A flat, greasy stretch of β-sheet ringed by charge sets a binder two tasks at once: it must cover the oily surface while giving the charged groups suitable partners. The target here is the secreted protein Hcp from Enterobacterales, a family known for forming ring-shaped hexamers in the type VI secretion system. Every structure and every effect on binding described below is a model's prediction, presumably a reasonable guess, and nothing was measured.

Target sequence: MAIPGYMLLTDDAGNNIKGSVKVKDRENQIEVLGLYHNVSYNSDLHNGRALSKRQHRPFLIEKEIDASSVFLYKALSTGGTFRKATIDLYRINDAGQEEIYFTITLEAVKVVTVFSLMHDVKEAYHEKQGHLELVLLRYEKITWHYRDGNVIHTDDWDYRLGA

Starting binder, a 69-residue minibinder: GRITKEELQALAQEVKRKVERGMSLEAAYAWRERVARLGEKSERQEDEEAEDWHFVYETAIQIFIERNQ

The two are predicted to dock like this:
Amino acid sequence: MAIPGYMLLTDDAGNNIKGSVKVKDRENQIEVLGLYHNVSYNSDLHNGRALSKRQHRPFLIEKEIDASSVFLYKALSTGGTFRKATIDLYRINDAGQEEIYFTITLEAVKVVTVFSLMHDVKEAYHEKQGHLELVLLRYEKITWHYRDGNVIHTDDWDYRLGA
Amino acid sequence: GRITKEELQALAQEVKRKVERGMSLEAAYAWRERVARLGEKSERQEDEEAEDWHFVYETAIQIFIERNQ
């Protein structure tokens, strides 16, 4: 049984974008059902020579429609930038409590794409599928923080340097 | 040559339709592979916009697969 991620999204003025999460101590955050991200070196040659440019792909968030959706569409249509997106991942600790074990922070965030999906009623599956949004984000800086042992790395990358 | 804007839009509609209406897992795996190959081509062509869209499409299909296994 997976614990969702929780995203705190901050506009350019430093104000939090209100999501629909009602969980105590995470109120008004944005529930993240999945995240998909890849960072790699571009290596095209058989001789093992890596290209010098590291490649950050955009950050993809899976979420359901909630209060934040309109703000994301607004940012997409106006070219707006969010100051920061902080995504906390949780695990169950030895005391049986939920605790943050990994945090991803994106800075200078632009919404590139919102791809919405609304499933037809599927009686054969006995499951309701919600109204999903796949939200593609670009960023200039990313920080990965593994809380146990305080292991932190920041990578400063300008997405505009791509083709 | 490069995938056109019209072809990207047509692909978006087709992916959306198949995921929303459903498909066999066999078809979903084949579809994911096709979209992934298109994404790789866009990457080699340094077509950032097409690469981004193919990533979104591939992920949508993957979510369908995971929910229907």

On the target, Y36, L60, V112, F115, L117, L134 and L136 form the greasy surface, while R57, E62, D120 and R138 supply charge. In the starting model, helix 1 of the binder lay near L117 and M118, and helix 3 ran across the greasy strands. Each round below tested its mutations on the incumbent, the best design so far.

The first round combined E48D, D52H and F64M, all in helix 3. E48 and D52 both formed salt bridges with the target's R138, and D52 also lay against P58 and L136. F64 had no steady target contact. The set was predicted to be strongly deleterious, and the starting design remained the incumbent. The model no longer settled on a dependable pose, so no new contacts can be read. Loss of the negative charge at 52, opposite R138, may have contributed, though the three mutations were never separated.

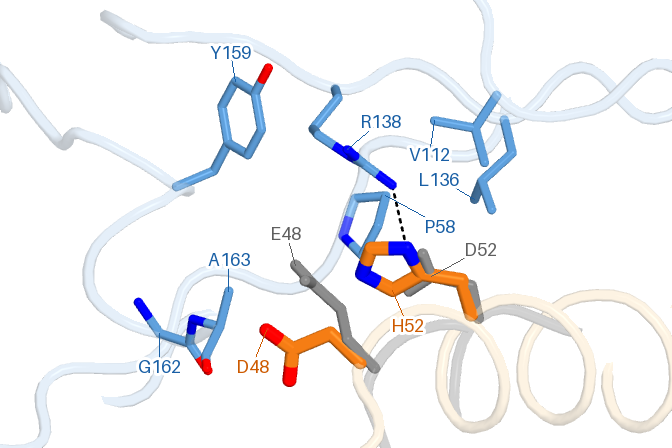
Close-up of D52H and E48D near the target's P58, V112, L136 and R138, with old side chains gray, new ones orange and target residues blue. Each close-up shows one of several predicted models, with close polar atoms joined by dashes; the description keeps to bonds found in a majority of the models.

The next round brought E46L, F55Q and I63L. E46, in the loop before helix 3, touched nothing steadily. F55 sat against Y36, L60 and L136 of the target, and I63 against Y36, E62 and L134. Predicted affinity was much lower, and the incumbent stood. The pose was again uncertain. A likely contributor is F55Q, which put a polar amide where an aromatic ring had met a greasy surface.

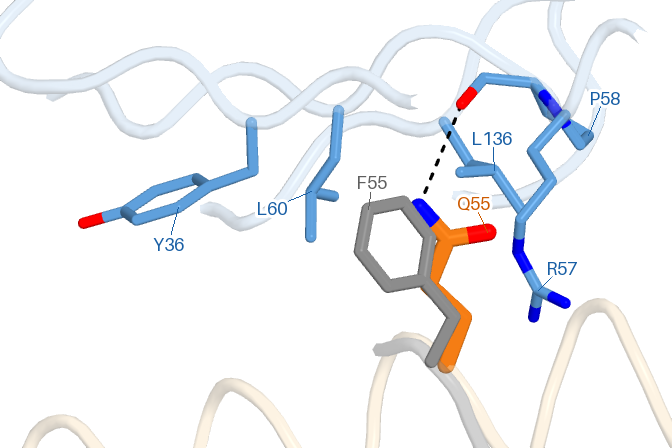
Close-up of F55Q beside the target's Y36, L60 and L136.

E51L, Y57W and E66Q came next, all in helix 3. E51 formed a salt bridge with the target's R57, Y57 lay against F115, and E66 only brushed Y36. This time the modelled interaction got stronger, and the triple mutant became the incumbent. L51 merely grazed R57, W57 still covered F115, and Q66 had no steady contact. The binder's K16 and W53 also reached F115, while I63 lost L134. The extra coverage of F115 may have outweighed the lost salt bridge, but the round does not show which mutation helped.

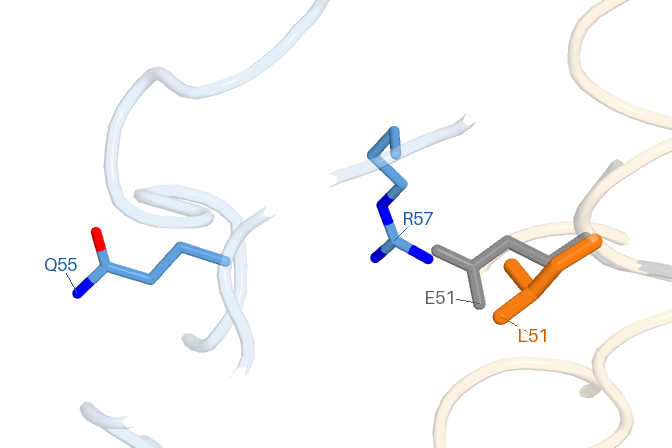
Close-up of E51L near the target's Q55 and R57.

E20M and R67I were then tried together. In helix 1, E20 lay against the target's L117 and M118. Its side chain hydrogen-bonded to the backbone of M118, and its own backbone hydrogen-bonded to that of D120. R67, near the end of helix 3, formed a salt bridge with E62. The pair was predicted to bind much more weakly, so the incumbent was kept. No reliable pose emerged. Both new side chains are uncharged and greasy, so neither could replace the polar interactions of the old one, a plausible reason for the drop.

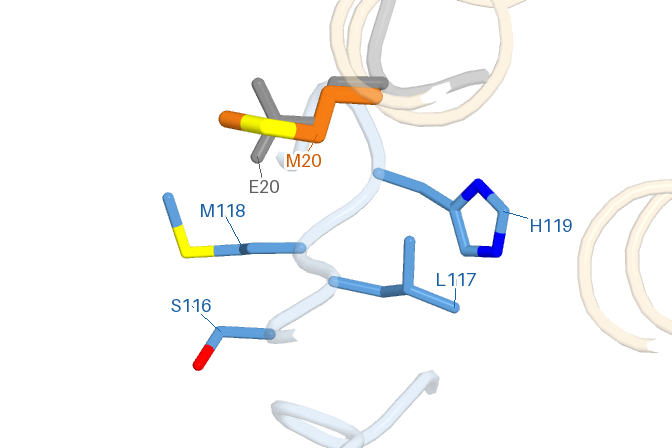
Close-up of E20M near the target's S116, L117, M118 and H119.

Another round joined K16H, F55Y and R67F. K16, in helix 1, lay against F115 and L117, and its side chain hydrogen-bonded to the backbone of S116. F55 still covered Y36, L60 and L136, and R67 still paired with E62. Predicted affinity decreased sharply, and the incumbent was unchanged. With no trustworthy pose, the cause stays open. F55Y kept the ring but added a polar hydroxyl in a greasy setting, which may have been unfavorable.

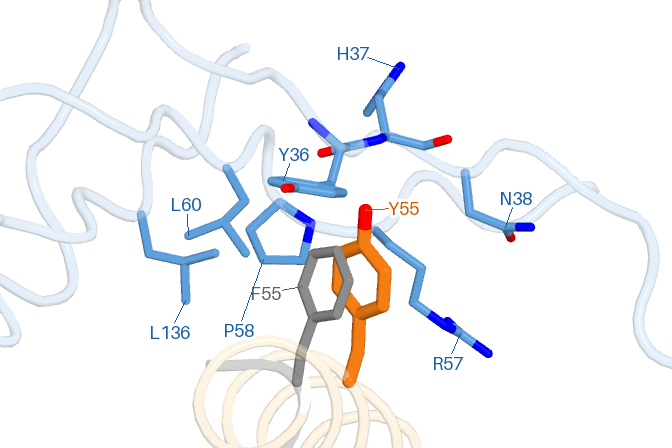
Close-up of F55Y near the target's Y36, L60 and L136.

E20A and T59E followed. E20 had the contacts with L117, M118 and D120 already described, while T59, in helix 3, lay against Y36 and L60. The modelled interaction got far weaker, and neither mutation was carried forward. Here the pose could be read: A20 only skimmed M118 and D120, whereas E59 kept its neighbors Y36 and L60. Alanine is too short to replace glutamate's hydrogen bond, and that loss probably mattered, although T59E may also have hurt by setting a charge against greasy residues.

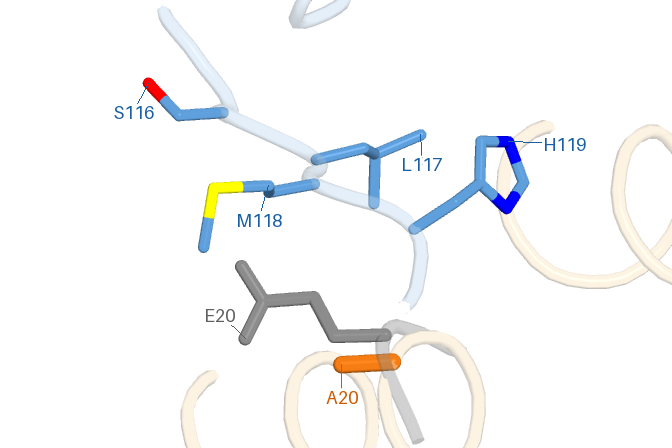
Close-up of E20A near the target's S116, L117, M118 and H119.

The following round made E43Y, D52P and W53T. E43, in helix 2, formed a salt bridge with R57. D52 now lay against V112 and L136 while keeping its salt bridge with R138, and W53 covered T113 and F115. The trio was predicted to be highly deleterious, leaving the incumbent in place. The model gave no firm pose. Proline fits poorly within a helix, so D52P may have disturbed helix 3 itself, but the other two changes cannot be excluded.

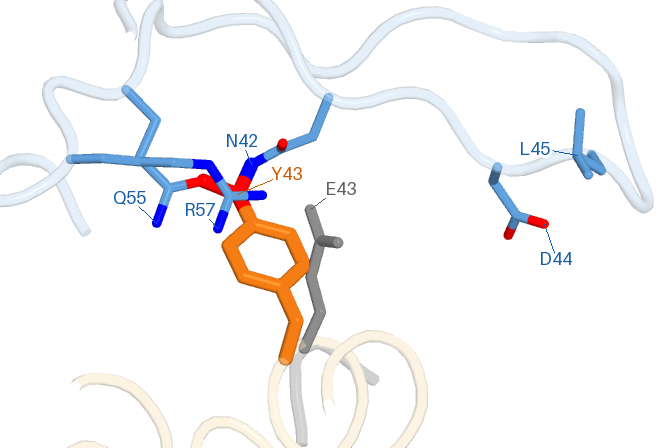
Close-up of E43Y near the target's D44, L45, Q55 and R57.

K16Y and R67H were paired next. K16 reached F115, L117 and the backbone of S116, and R67 held E62 by a salt bridge. The double mutant was predicted to bind far more weakly and was set aside. Its contacts could not be assigned with confidence. Tyrosine is greasy enough to cover F115 or L117 but lacks lysine's flexible, charged end, which may be part of the explanation.

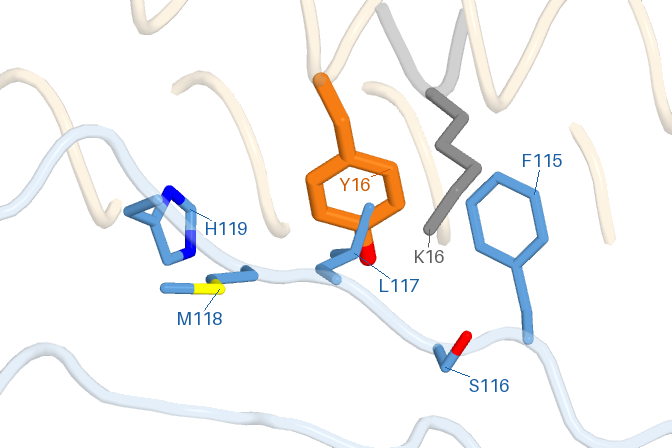
Close-up of K16Y, laid onto the earlier design's pose, near the target's F115, S116 and L117.

R44T, L51F and A60I made up the next set. R44, in helix 2, had no steady target contact, L51 just grazed R57, and A60, in helix 3, sat against F115. Predicted affinity was much lower, and the incumbent survived. The pose was too uncertain to show what replaced the old contacts. Isoleucine is much bulkier than alanine, so crowding near F115 is one possible cause.

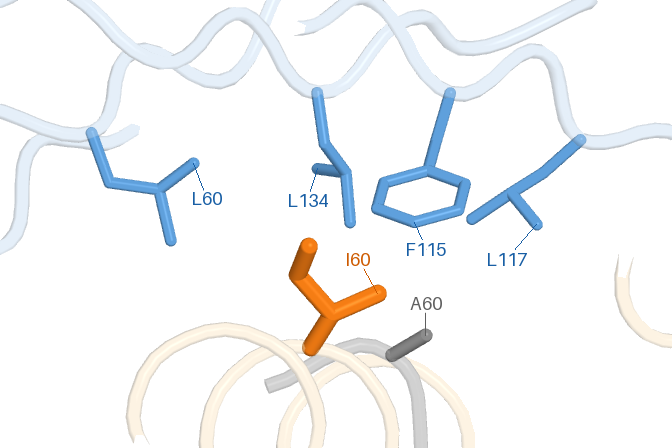
Close-up of A60I near the target's L60, F115, L117 and L134.

In another double mutant, E20F met D52Q. E20 supplied the hydrogen bonds at M118 and D120, and D52 the salt bridge with R138 as well as contact with V112 and L136. The pair was predicted to be severely deleterious, so both acids stayed in the incumbent. No dependable pose was found. Each mutation removed a negative charge, and the loss of D52's charge opposite R138 is a reasonable suspect, though not an isolated one.

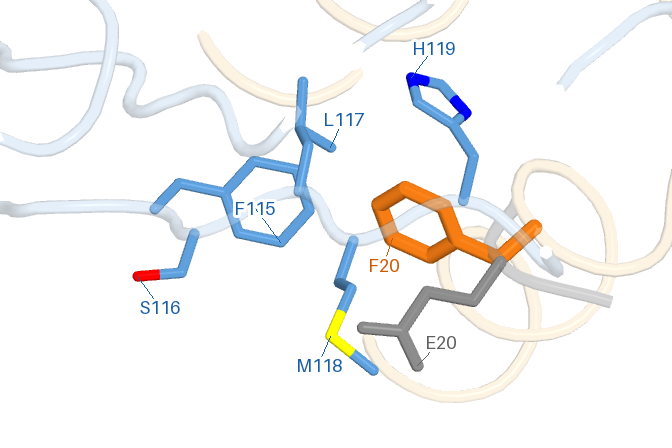
Close-up of E20F near the target's F115, L117, M118 and H119.

L51E, E58K and F64Y were all helix 3 changes. L51 touched R57 only lightly, while E58 and F64 had no steady contact with the target. The modelled interaction became far weaker, and the incumbent did not change. Without a clear pose, it is unknown whether E51 found R57 again. The old contacts do not explain so large a loss.

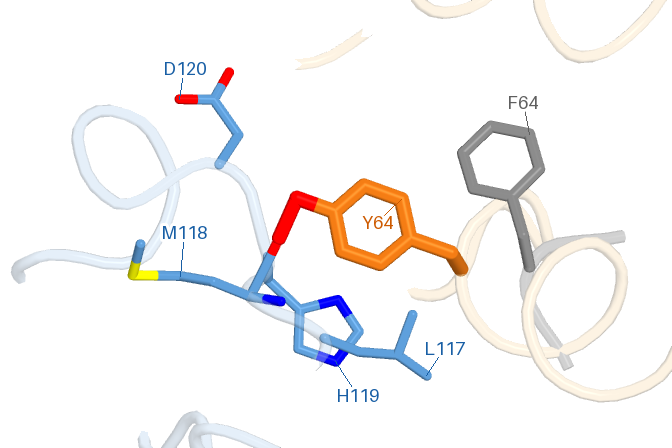
Close-up of F64Y near the target's L117, M118, H119 and D120.

The next combination was A12E, E40L and D52S. A12, in helix 1, brushed F115, E40, in helix 2, touched nothing steadily, and D52 contacted V112, L136 and R138. Predicted affinity was lower, plainly but less drastically than in the preceding round, and the incumbent was retained. E12 now lay against F115, L40 remained without a contact, and S52 only skimmed P58, L136 and R138. W53 also lost F115. Serine has no charge with which to answer R138, a probable part of the penalty.

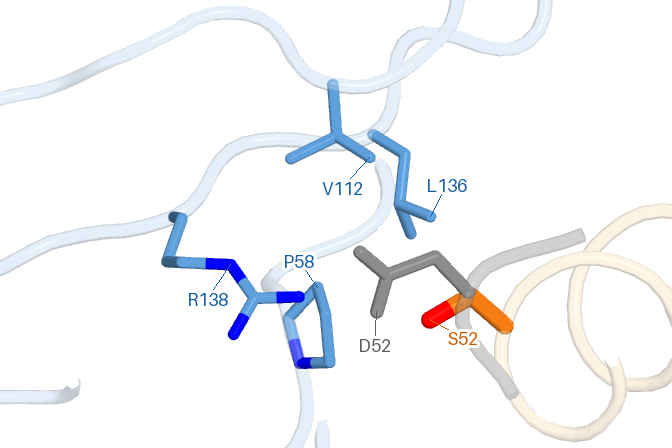
Close-up of D52S near the target's P58, V112, L136 and R138.

E46A, E48V and D52E came next. In the incumbent's pose neither E46 nor E48 had a steady contact, and D52 still engaged V112, L136 and R138. The set was predicted to bind more weakly, again by a plain margin, and was not adopted. A46 and V48 stayed free of the target. E52 kept both L136 and the salt bridge with R138, but exchanged V112 for P58. Since the charge pair survived, the contacts do not clearly account for the loss.

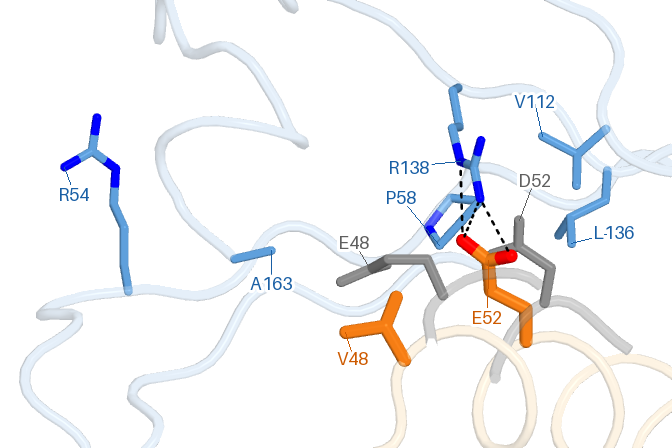
Close-up of D52E and E48V near the target's P58, V112, L136 and R138.

K16E, V56T and R67K were then combined. K16 reached F115, L117 and S116, V56, in helix 3, lay against F115, L134 and L136, and R67 paired with E62. Predicted affinity fell steeply, and the incumbent stayed as it was. Again the model offered no reliable pose. V56T placed a polar hydroxyl among three greasy residues, which may have cost contact quality, but K16E also reversed a charge and the effects cannot be separated.

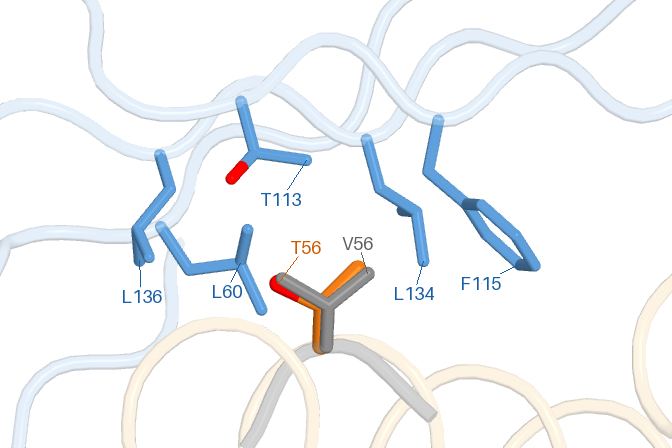
Close-up of V56T, laid onto the earlier design's pose, near the target's F115, L134 and L136.

G22P and W57L formed the next pair. G22, in the loop after helix 1, had no steady target contact, and W57 lay against F115. The pair was predicted to be beneficial and became the new incumbent. P22 was still without a steady contact, and L57 still covered F115. I63 regained L134, while E43 lost its salt bridge with R57. The smaller greasy side chain at 57 may have left more room for neighbors, though G22P could also have contributed.

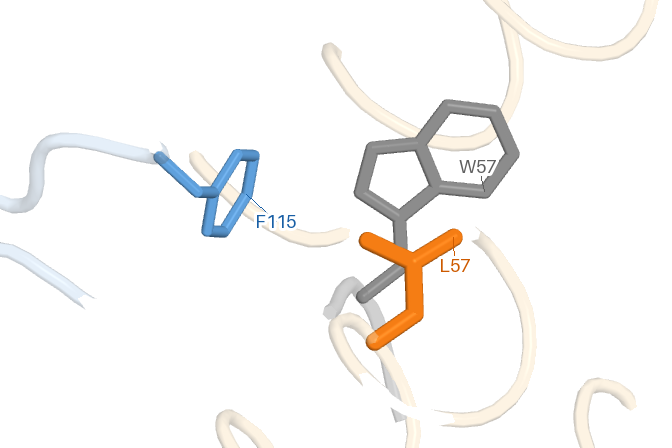
Close-up of W57L against the target's F115.

The following round introduced L51E, L57W and E58Y. L51 and E58 had no steady contact, and L57 covered F115. Predicted affinity was far lower, so the incumbent kept its leucines. The pose was readable: E51 formed a salt bridge with R57, E43 recovered its own, and W57 lay against F115, but I63 lost L134. Two salt bridges to R57 evidently did not rescue the prediction, and the bulk of tryptophan may again have disturbed the greasy packing.

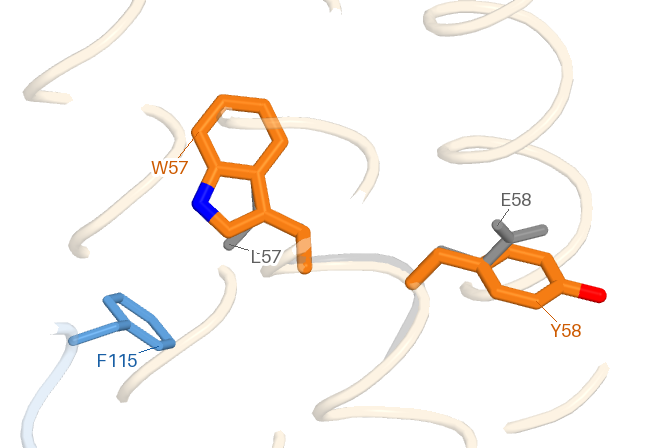
Close-up of L57W and E58Y, with the target's F115.

V19Y, E46D and E48Q were tested next. V19, in helix 1, sat against L117, while E46 and E48 had no steady contacts. The trio was predicted to be strongly deleterious, and the incumbent remained. Y19 touched both L117 and H119, D46 grazed A163, and Q48 lay against R138. However, K16 and E20 both lost L117, and E20 lost its hydrogen bond to the backbone of M118. The larger tyrosine probably displaced these neighbors.

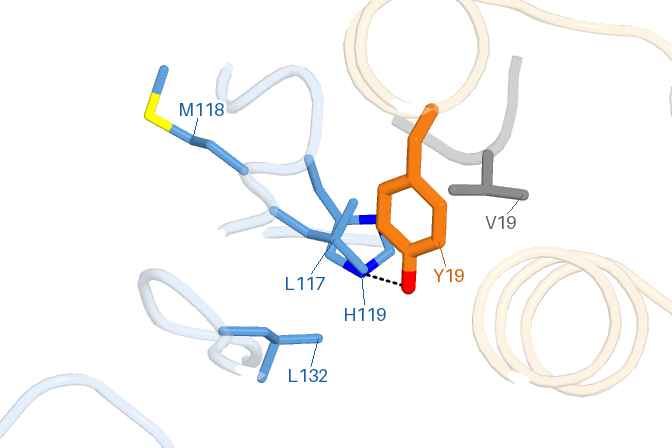
Close-up of V19Y near the target's L117, M118, H119 and L132.

S42A, E46D and D47N gathered changes around the end of helix 2 and the loop that follows. None of the three old residues had a steady target contact. The modelled interaction got stronger, and all three mutations entered the incumbent. The new residues also had no steady contacts, so the interface offers no explanation for the gain, and no single mutation can claim it.

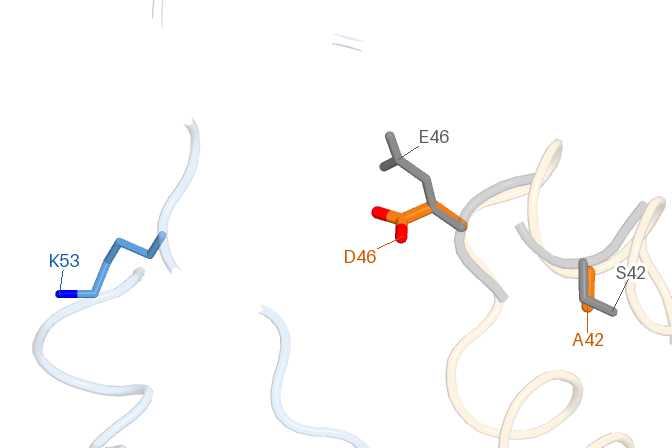
Close-up of S42A and E46D, with the target's K53.

K16T, L57I and R67Y were made together. K16 held F115, L117 and the backbone of S116, L57 covered F115, and R67 paired with E62. The triple mutant was predicted to bind much more weakly, and the incumbent was left intact. No dependable pose was available. Threonine is short and uncharged, and tyrosine cannot form arginine's salt bridge, so lost polar contacts are a likely but unseparated cause.

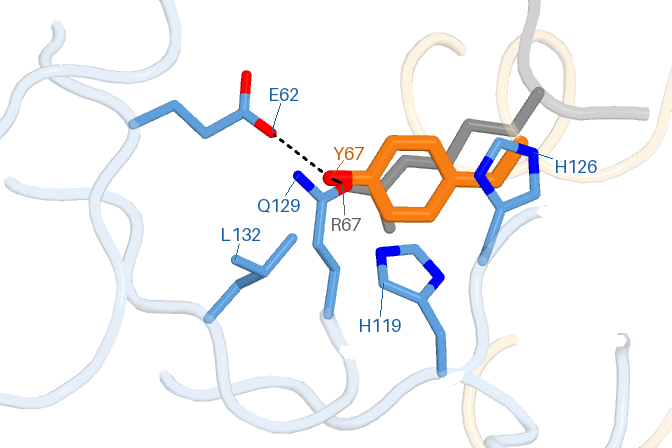
Close-up of R67Y near the target's E62, H119, H126, Q129 and L132.

The best design overall was therefore the incumbent carrying G22P, S42A, E46D, D47N, E51L, Y57L and E66Q, with predicted affinity much higher than at the start. In its model P22 lay against D120, and E48 and D52 both formed salt bridges with R138.

Best binder sequence: GRITKEELQALAQEVKRKVERPMSLEAAYAWRERVARLGEKAERQDNEEALDWHFVLETAIQIFIQRNQ

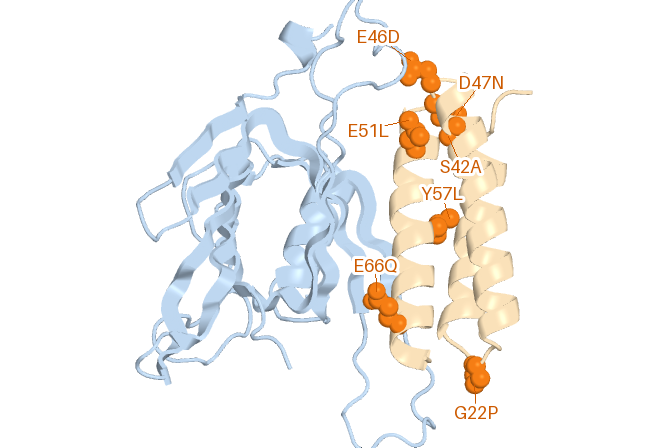
The whole complex, with the target pale blue, the binder pale orange and the side chains that differ from the start shown as orange spheres.

What this target seems to want is a greasy helix face with a few well-placed charges. The predictions favor an aromatic ring without a polar group at F55, for Y36, L60 and L136, and compact greasy residues at V56, A60 and I63. At 57, leucine over F115 is favored. Tryptophan improved on tyrosine but fared worse than leucine, always in company with other mutations.

Around this core, the predictions favor keeping K16 for L117 and the backbone of S116, E20 for M118 and D120, D52 for R138, and R67 for E62. Every replacement tried at these positions came with a loss, even D52E and R67K, which kept the charge, so charge alone may not suffice. All were tested in combinations, so the cost of each remains uncertain. V19 is best left small, because tyrosine there came with lost contacts nearby.

R57 appears less demanding: the best design has no steady salt bridge to it, and restoring E51 never accompanied a gain. The gain around S42, E46 and D47 has no visible cause and is weak ground for a rule. What the predictions advise against is polar groups facing the greasy strands, extra bulk over F115, and loss of the charged partners for E62 and R138.